Client: The target is a bacterial MPN domain-containing protein: MIRLTEKHRREIERHGEEVFPNECCGFLVGDAASGLRSVREVWPATNGRGDSPKNRYIVPPLEVVRAELECRRRGLDVVGYYHSHPNAPARPSSFDREHAWADYSYVIVSVAKGKAESMASWVVSDPDGPFVEETMAESET

The starting minibinder is: NEIKELIIEFIEYAKKAKNEEEARKMLRILKLLFKVAKKNEDDTDEDKEYLKKIKRELKEMEDKYKDRKKFKFR

A model of the two together, with the target as the first chain:
């Protein structure tokens, strides 16, 4: 289960709308305990869509490392990632699955014709297993 | 050499991992750093020895946290 505020949801949606028709991406920062990931901050990231066949990550590798270090300095965790699907459902692609790690939530926002339309969160419980949709709970604060 | 400094700093955090989930996250990040370092390596013997050292550190950490459960990372 992942928990985020309406403010965080709107931040993700706005980012996806602003970069449409390109994909946006970023980090979900907060705390993880007992099967619950609580988002405290949304950190936009650079979309590292390069033309190199070797670089298929949404977020540049060094940016991932710097975010993890910053979280540890602040006593937080990277609990997941988000990205947008322009003109496509909020369901993970094969590319998303190839680059997914266990122990993270993956939030996808569908942006249809420049407007955020739906949002879903996905997890991989096994490095070789499929994505499974998880509950997105709303936090009041 | 920013990459080398990041690897050293991150190894220290990984050694302090408090549980298996944290250790898995750290190992994945270290593997990511290794791929970046390998992509940017010069052809010098010094750089090759440095990467060999990192690969050894990664293997030792993998062995510490799980018998034969290995996470594949591209």
């Amino acid at each position: 289960m992942i928990r985020l505020t309406e403010k965080h949801r709107r931040e993700i949606e706005r980012h996806g709308e602003e970069v449409f028709p390109n994909e946006c991406c970023g980090f979900l920062v907060g705390d993880a305990a007992s099967g619950l990931r609580s988002v405290r901050e949304v950190w936009p990231a650079t979309n590292g869509r390069g033309d190199s066949p070797k670089n298929r990550y949404i977020v540049p590798p060094l940016e991932v490392v710097r975010a993890e270090l910053e979280c540890r300095r602040r006593g937080l965790d990277v609990v997941g990632y988000y990205h947008s699907h322009p003109n496509a459902p909020a369901r993970p692609s094969s590319f998303d699955r190839e680059h997914a790690w266990a122990d993270y939530s993956y939030v996808i926002v569908s942006v249809a014709k420049g407007k955020a339309e739906s949002m879903a969160s996905w997890v991989v419980s096994d490095p070789d297993g499929p994505f499974v949709e998880e509950t997105m709970a709303e936090s009041e604060t | 050499n920013e990459i080398k400094e990041l690897i050293i700093e991150f190894i220290e955090y990984a050694k302090k991992a408090k549980n298996e989930e944290e250790a898995r996250k750290m190992l994945r990040i270290l593997k990511l750093l290794f791929k970046v370092a390998k992509k940017n390596e010069d052809d010098t013997d010094e750089d090759k020895e440095y990467l060999k050292k990192i690969k050894r550190e990664l293997k030792e950490m993998e062995d510490k946290y799980k018998d034969r459960k290995k996470f594949k990372f591209r």

Consultant: None of these binders has been made or tested, so every structure and outcome is a prediction.

Client: What does p.Arg24Tyr/p.Leu32Trp do to the binder?

Consultant: In the binder's second helix, Arg24 forms a salt bridge with the target's Asp103, and Leu32 nestles against the target's Tyr57, Pro61, Val64 and Trp101. The variant underperforms the starting design in silico. Tyr24 finds no lasting partner, and Trp32 keeps only Pro61 and Val64. The lost charge pair or an oversized ring could be responsible. The starting design remains the parent sequence, meaning the best so far and the base for the next variant.

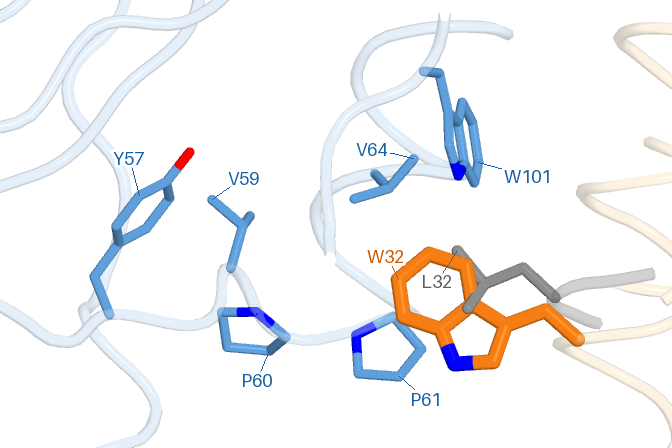
The binder's p.Leu32Trp is shown near the target's Tyr57, Pro61, Val64 and Trp101, with the old side chain gray, the new one orange and target residues blue. Each close-up shows one of several predicted models, with close polar atoms joined by dashes; only those that persist from model to model count as bonds in the text.

Client: And p.Arg28Val/p.Phe73Tyr?

Consultant: Binder Arg28, in helix 2, leans on the target's Trp101, hydrogen-bonds to its Ala102 backbone and pairs with its Asp103. The binder's loop residue Phe73 also touches Trp101. In silico, this pair underperforms the parent sequence. Val28 retains only Trp101, Tyr73 has no stable contact, and the binder shifts, losing salt bridges to the target's Arg72 and Arg73. Either mutation could be behind the movement.

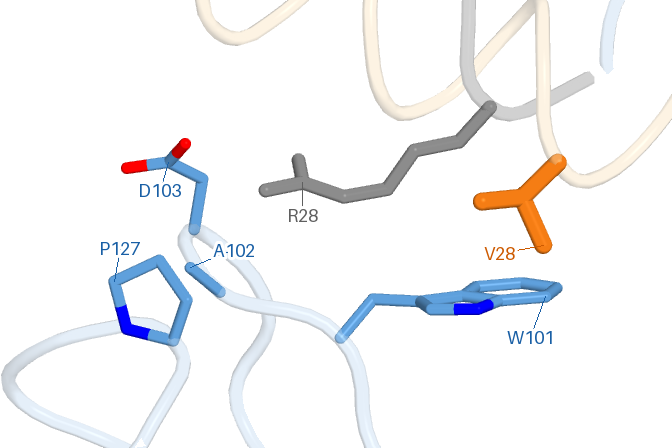
Binder mutation p.Arg28Val appears beside the target's Trp101, Ala102 and Asp103.

Client: What about p.Arg28Val/p.Leu33Ile?

Consultant: Alongside the same Arg28 change, this replaces binder Leu33, which rests on the target's Val65 from helix 2. The combination underperforms in silico. Val28 again keeps only Trp101. Ile33 still meets Val65, but binder Ile29 no longer does. Both new residues branch at the beta carbon, which may sit awkwardly in this helix.

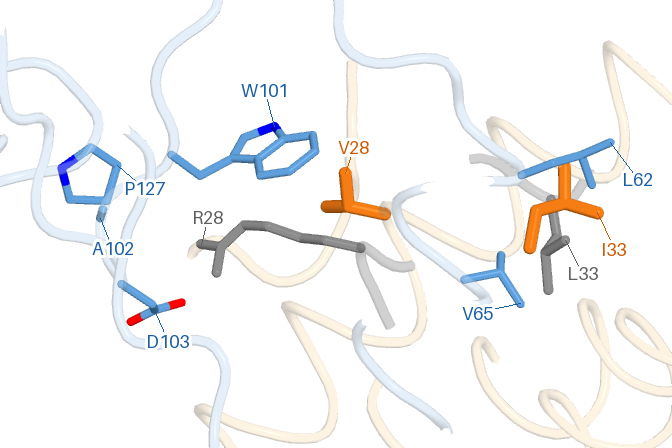
Binder mutations p.Arg28Val/p.Leu33Ile are drawn with the target's Val65, Trp101 and Asp103.

Client: How does p.Glu2Gln/p.Lys25Val fare?

Consultant: Binder Glu2, in helix 1, pairs with the target's Arg66, while Lys25, in helix 2, lies along the target's Asp103 and Tyr104. The variant underperforms by a wide margin in silico, and the binder cannot be placed reliably. Both charges are removed, and valine may be too short to stand in for lysine.

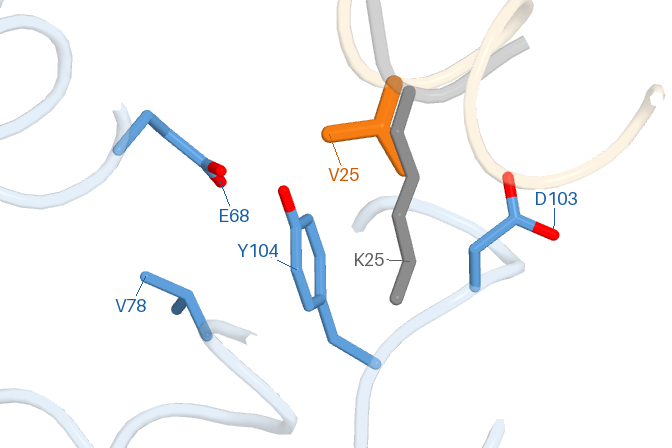
The binder's p.Lys25Val is shown among the target's Glu68, Asp103 and Tyr104.

Client: Suppose the change is p.Lys25Leu/p.Lys39Leu?

Consultant: Binder Lys25 again gives up its place by Asp103 and Tyr104, while Lys39, further along helix 2, has no regular target partner. This too underperforms heavily in silico, with no dependable binding arrangement. Suspicion falls on Lys25, whose positive charge plausibly suits the acidic surroundings, though it is never changed alone.

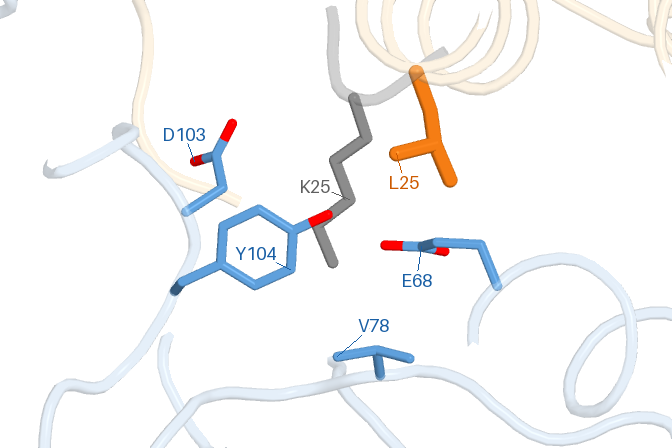
Binder mutation p.Lys25Leu sits near the target's Glu68, Asp103 and Tyr104.

Client: What happens with p.Glu2Met/p.Leu6Phe?

Consultant: Both lie in binder helix 1, where Glu2 bridges to the target's Arg66 and Leu6 only grazes its Leu62, Val65 and Leu69. The variant runs level with the parent sequence in silico and is not kept. Met2 just brushes Arg66, whereas Phe6 settles against Leu62, Val65, Arg66 and Leu69. The extra packing may offset the lost salt bridge, or neither may matter much.

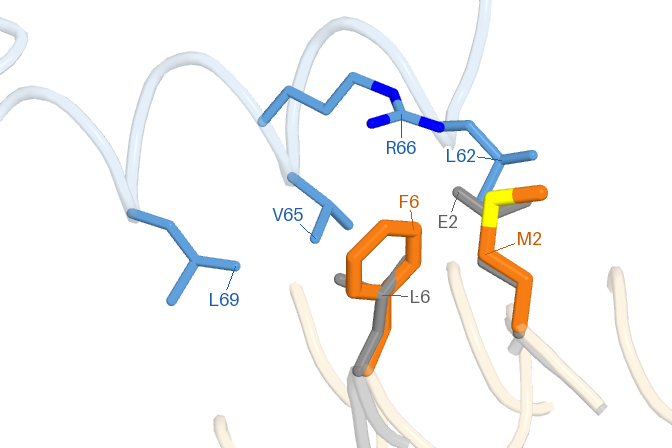
Binder mutations p.Glu2Met/p.Leu6Phe face the target's Leu62, Val65, Arg66 and Leu69.

Client: And p.Glu22Asp/p.Arg28Met?

Consultant: Binder Glu22, in helix 2, both rests against and pairs with the target's Arg72, and Arg28 engages its Trp101, Ala102 and Asp103. In silico the result is essentially a tie. Asp22 keeps the salt bridge but lies near the target's like-charged Asp77, and Met28 touches only Trp101. This suggests that the polar bonds of Arg28 are dispensable.

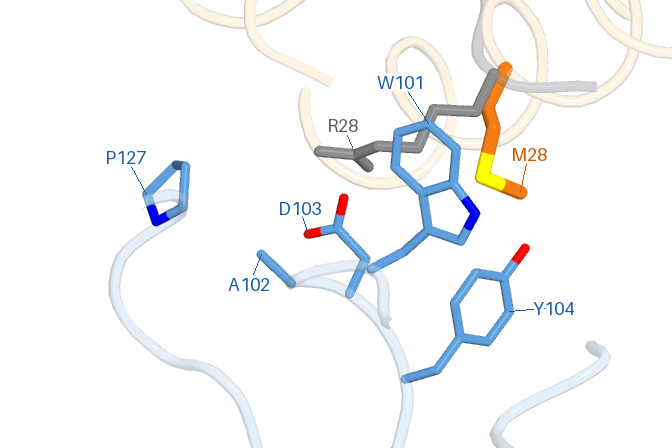
The binder's p.Arg28Met is drawn beside the target's Trp101, Ala102 and Asp103.

Client: Where does p.Arg24Leu/p.Leu33Glu land?

Consultant: Binder Arg24 pairs with the target's Asp103, and Leu33 covers its Val65. The variant underperforms the parent sequence in silico. Leu24 holds no contact, Glu33 merely skims the target's Pro61 and Leu62, and the binder repositions, gaining a salt bridge from Lys25 to the target's Glu68 while losing the one to Arg66. A carboxylate probably suits this nonpolar patch poorly, though losing Arg24 may contribute.

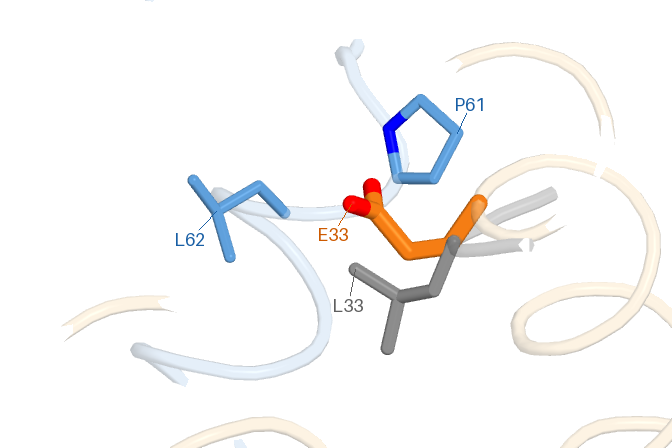
Binder mutation p.Leu33Glu is shown near the target's Pro61 and Leu62, with the old binder laid onto the new pose.

Client: What of p.Leu6Arg/p.Leu33Glu?

Consultant: Binder Leu6 lightly touches the target's Leu62, Val65 and Leu69, and Leu33 also meets Val65. Here the variant underperforms severely in silico, leaving the binder's position uncertain. Two charges now occupy sites that face a hydrophobic stretch, where shedding water would probably be costly. Arg6 might also be repelled by the target's Arg66.

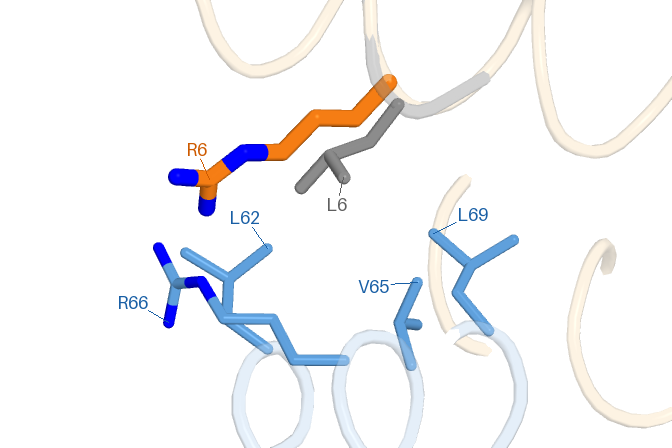
Binder mutation p.Leu6Arg appears near the target's Leu62, Val65, Arg66 and Leu69, with the variant laid onto the earlier design's pose.

Client: How about p.Arg28Pro/p.Phe73Met?

Consultant: Binder Arg28 and Phe73 both contact the target's Trp101, and Arg28 also bonds to its Ala102 and Asp103. The pair underperforms in silico. Pro28 still touches Trp101, Met73 does not stay on the target, and several other helix 2 contacts fade. Proline cannot donate a backbone hydrogen bond and may distort the helix, but the loss of Phe73 could also count.

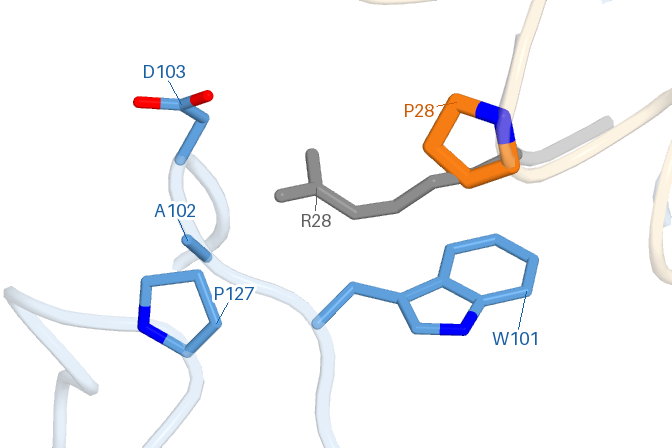
The binder's p.Arg28Pro is shown with the target's Trp101, Ala102 and Asp103.

Client: What comes of p.Glu2Arg/p.Ile3Val/p.Lys25Glu?

Consultant: Binder Glu2 pairs with the target's Arg66, neighbouring Ile3 touches its Leu62, and Lys25 lies along its Asp103 and Tyr104. In silico this underperforms drastically, and no trustworthy complex emerges. The charge reversals would put arginine by Arg66 and glutamate by Asp103, so repulsion is a reasonable guess.

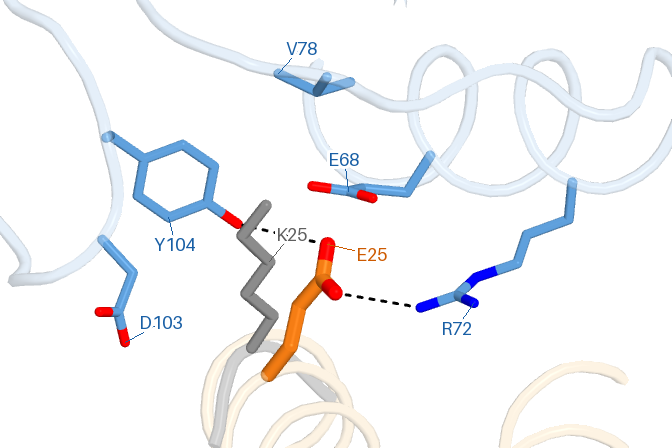
Binder mutation p.Lys25Glu is drawn among the target's Glu68, Arg72, Asp103 and Tyr104.

Client: And p.Tyr13Arg/p.Met26Arg/p.Arg28Val?

Consultant: Binder Tyr13, in helix 1, lies on the target's Leu69 and Arg72. Met26, in helix 2, also touches Arg72, and Arg28 engages Trp101, Ala102 and Asp103. The variant underperforms greatly in silico, without a credible docking position. Two new arginines around the target's Arg72 would likely be repelled, although Val28 may share the blame.

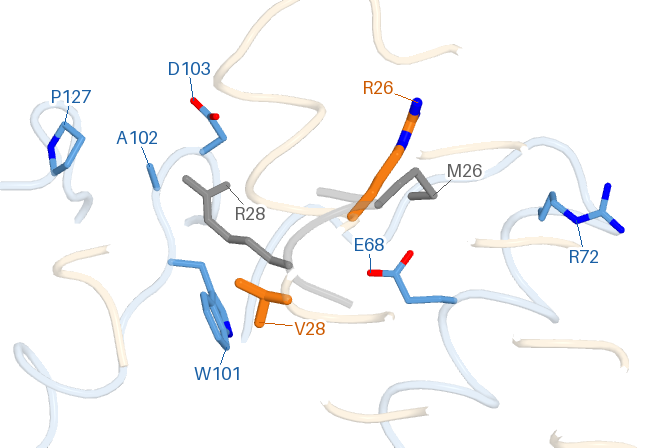
Binder mutations p.Met26Arg/p.Arg28Val appear with the target's Arg72, Trp101 and Asp103.

Client: What does p.Leu33Ala/p.Glu57Gln do?

Consultant: Binder Leu33 rests on the target's Val65, while Glu57, in helix 3, has no consistent target contact. This variant outperforms the parent sequence in silico and takes its place. Ala33 still reaches Val65, Gln57 stays clear of the target, and binder Phe10 gains contact with the target's Arg72. A small nonpolar side chain may let the helices settle better, but the contacts offer no clear explanation.

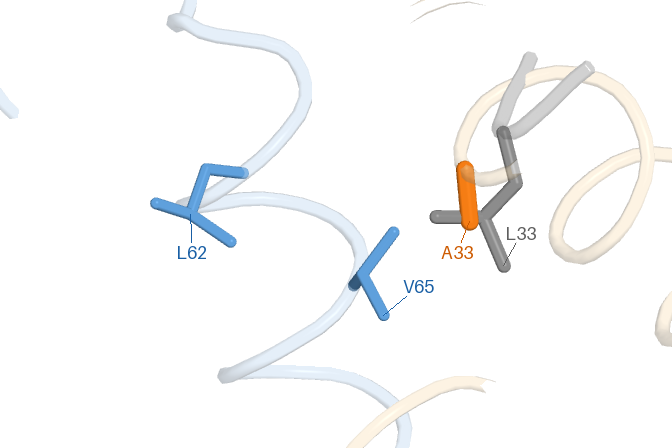
The binder's p.Leu33Ala is shown near the target's Leu62 and Val65.

Client: How does p.Tyr13Phe/p.Glu21Val/p.Arg28Asn compare?

Consultant: In the new parent sequence, Tyr13 touches the target's Leu69, Arg72 and Arg73. Glu21, in helix 2, sits near the target's like-charged Asp103, and Arg28 touches only Trp101. The trio outperforms in silico, and all three mutations carry forward. Phe13 and Asn28 keep the same partners, while Val21 lies against Asp103. Relief of charge repulsion is a plausible reason, though no mutation is isolated.

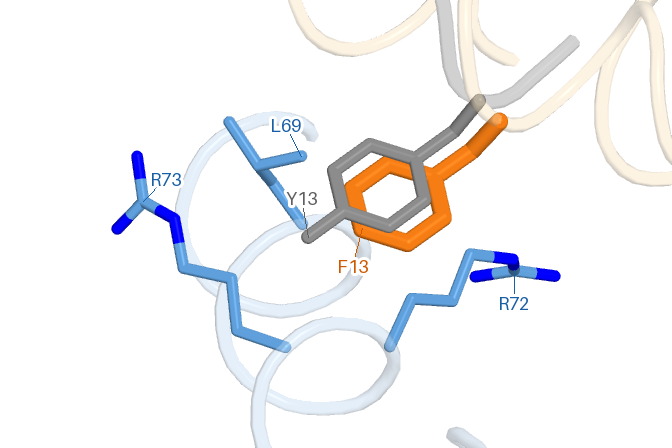
Binder mutation p.Tyr13Phe faces the target's Leu69, Arg72 and Arg73.

Client: What about p.Glu2Asp/p.Phe13Ala?

Consultant: Binder Glu2 bridges to the target's Arg66, and Phe13 spans its Leu69, Arg72 and Arg73. Against the parent sequence, the variant underperforms in silico. Asp2 has no lasting contact and Ala13 keeps only Arg72. Both side chains appear too short to reach all their former partners.

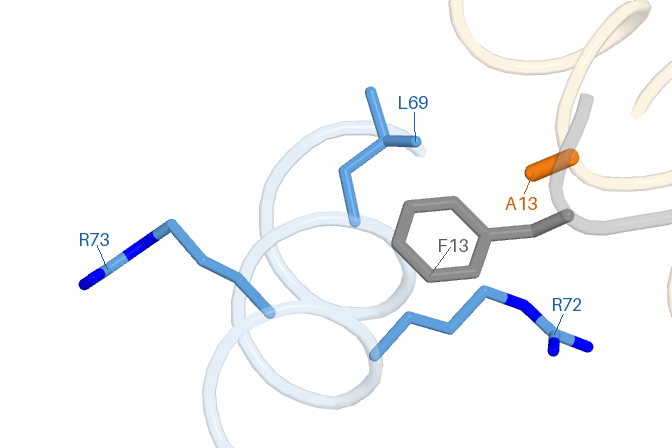
The binder's p.Phe13Ala is drawn with the target's Leu69, Arg72 and Arg73.

Client: And p.Met26Thr/p.Ile29Met?

Consultant: In binder helix 2, Met26 touches the target's Arg72, and Ile29 meets its Val65, Glu68 and Trp101. The variant outperforms in silico and becomes the parent sequence. Thr26 hydrogen-bonds to Arg72, Met29 adds the target's Val64, and binder Leu32 gains Val65 and Trp101 while losing Pro61. A hydroxyl suits arginine, and flexible methionine may fill the hydrophobic patch better, so either could help.

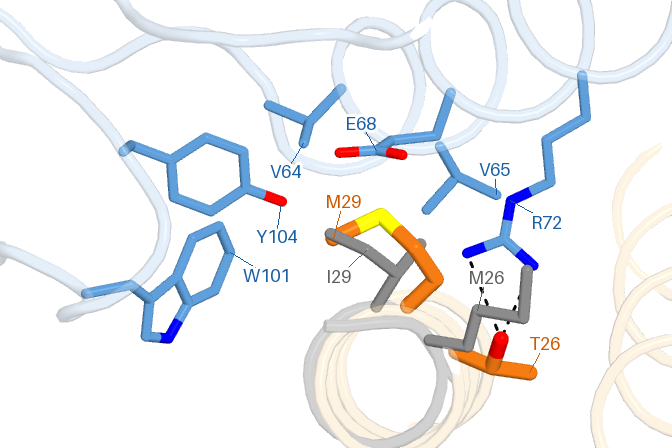
Binder mutations p.Met26Thr/p.Ile29Met are shown with the target's Val64, Val65, Glu68, Arg72 and Trp101.

Client: What happens with p.Glu9Ser/p.Leu32His?

Consultant: Binder Glu9, in helix 1, touches the target's Leu69 and pairs with its Arg73, and Leu32 sits among its Val64, Val65 and Trp101. In silico the variant underperforms sharply, with no reliable placement. Polar histidine is probably a poor match for that greasy patch, and serine may be too small to cover Leu69.

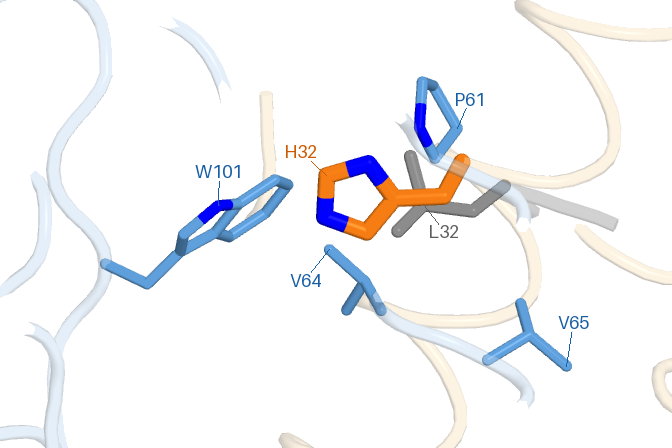
Binder mutation p.Leu32His appears among the target's Pro61, Val64, Val65 and Trp101.

Client: How does p.Glu9Ile/p.Ile11Leu fare?

Consultant: Binder Glu9 contacts the target's Leu69 and Arg73, while Ile11, in the same helix, has no persistent target partner. The pair outperforms the parent sequence in silico and is kept. Ile9 lies against Leu69 with no salt bridge, Leu11 stays off the target, and binder Leu32 regains Pro61. Nonpolar cover for Leu69 may be worth more than the charge pair, though Leu11 could help by steadying the helix.

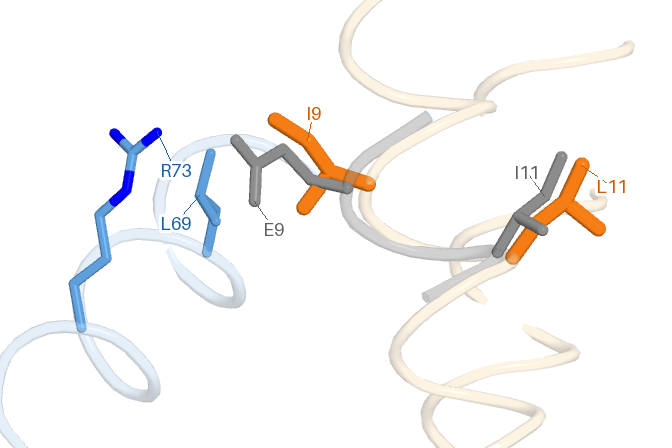
Binder mutations p.Glu9Ile/p.Ile11Leu are drawn near the target's Leu69 and Arg73.

Client: Which design is best overall?

Consultant: That last variant, which far outperforms the starting design in silico and has a confidently predicted interface. It carries p.Glu9Ile/p.Ile11Leu/p.Tyr13Phe/p.Glu21Val/p.Met26Thr/p.Arg28Asn/p.Ile29Met/p.Leu33Ala/p.Glu57Gln.

Its sequence is: NEIKELIIIFLEFAKKAKNEVEARKTLNMLKLAFKVAKKNEDDTDEDKEYLKKIKRQLKEMEDKYKDRKKFKFR

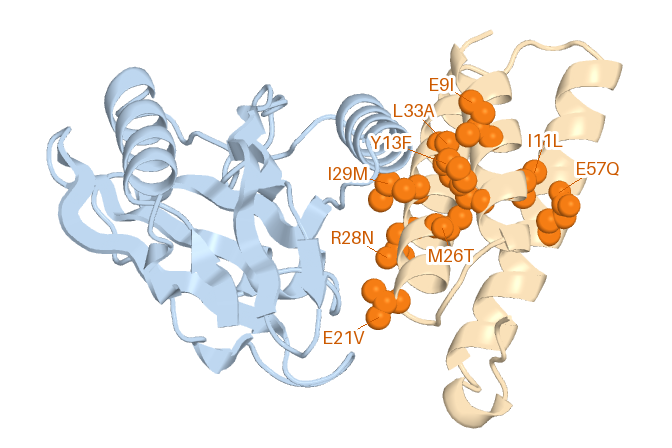
The whole final complex is shown with the target pale blue, the binder pale orange and the side chains that differ from the start as orange spheres.

Client: So what does this target want from a binder?

Consultant: The predictions favor a nonpolar core with polar partners at its edges, although the mutations come in groups and individual roles are inferred. Binder Leu6, Ile9, Phe10 and Phe13 cover the target helix around Val65, Leu69 and Arg72, with an aromatic ring preferred at 13. Binder Met29 and Leu32 supply aliphatic bulk against the target's Val64, Val65 and Trp101, and a small alanine suits position 33.

At the edges, they favor binder Glu2 opposite the target's Arg66, Thr26 bonding to Arg72, and Arg24 and neutral Val21 beside Asp103. Binder Lys25, which finally lies along Asp103 and Tyr104 and bonds to the target's Val78 backbone, looks especially worth keeping, since every variant replacing it underperforms heavily in silico. Position 28, on Trp101, accepts asparagine or methionine.

The predictions disfavor charges at binder positions 6 and 33, tryptophan or histidine at 32, valine or proline at 28, and like charges facing the target's Arg66, Arg72 or Asp103.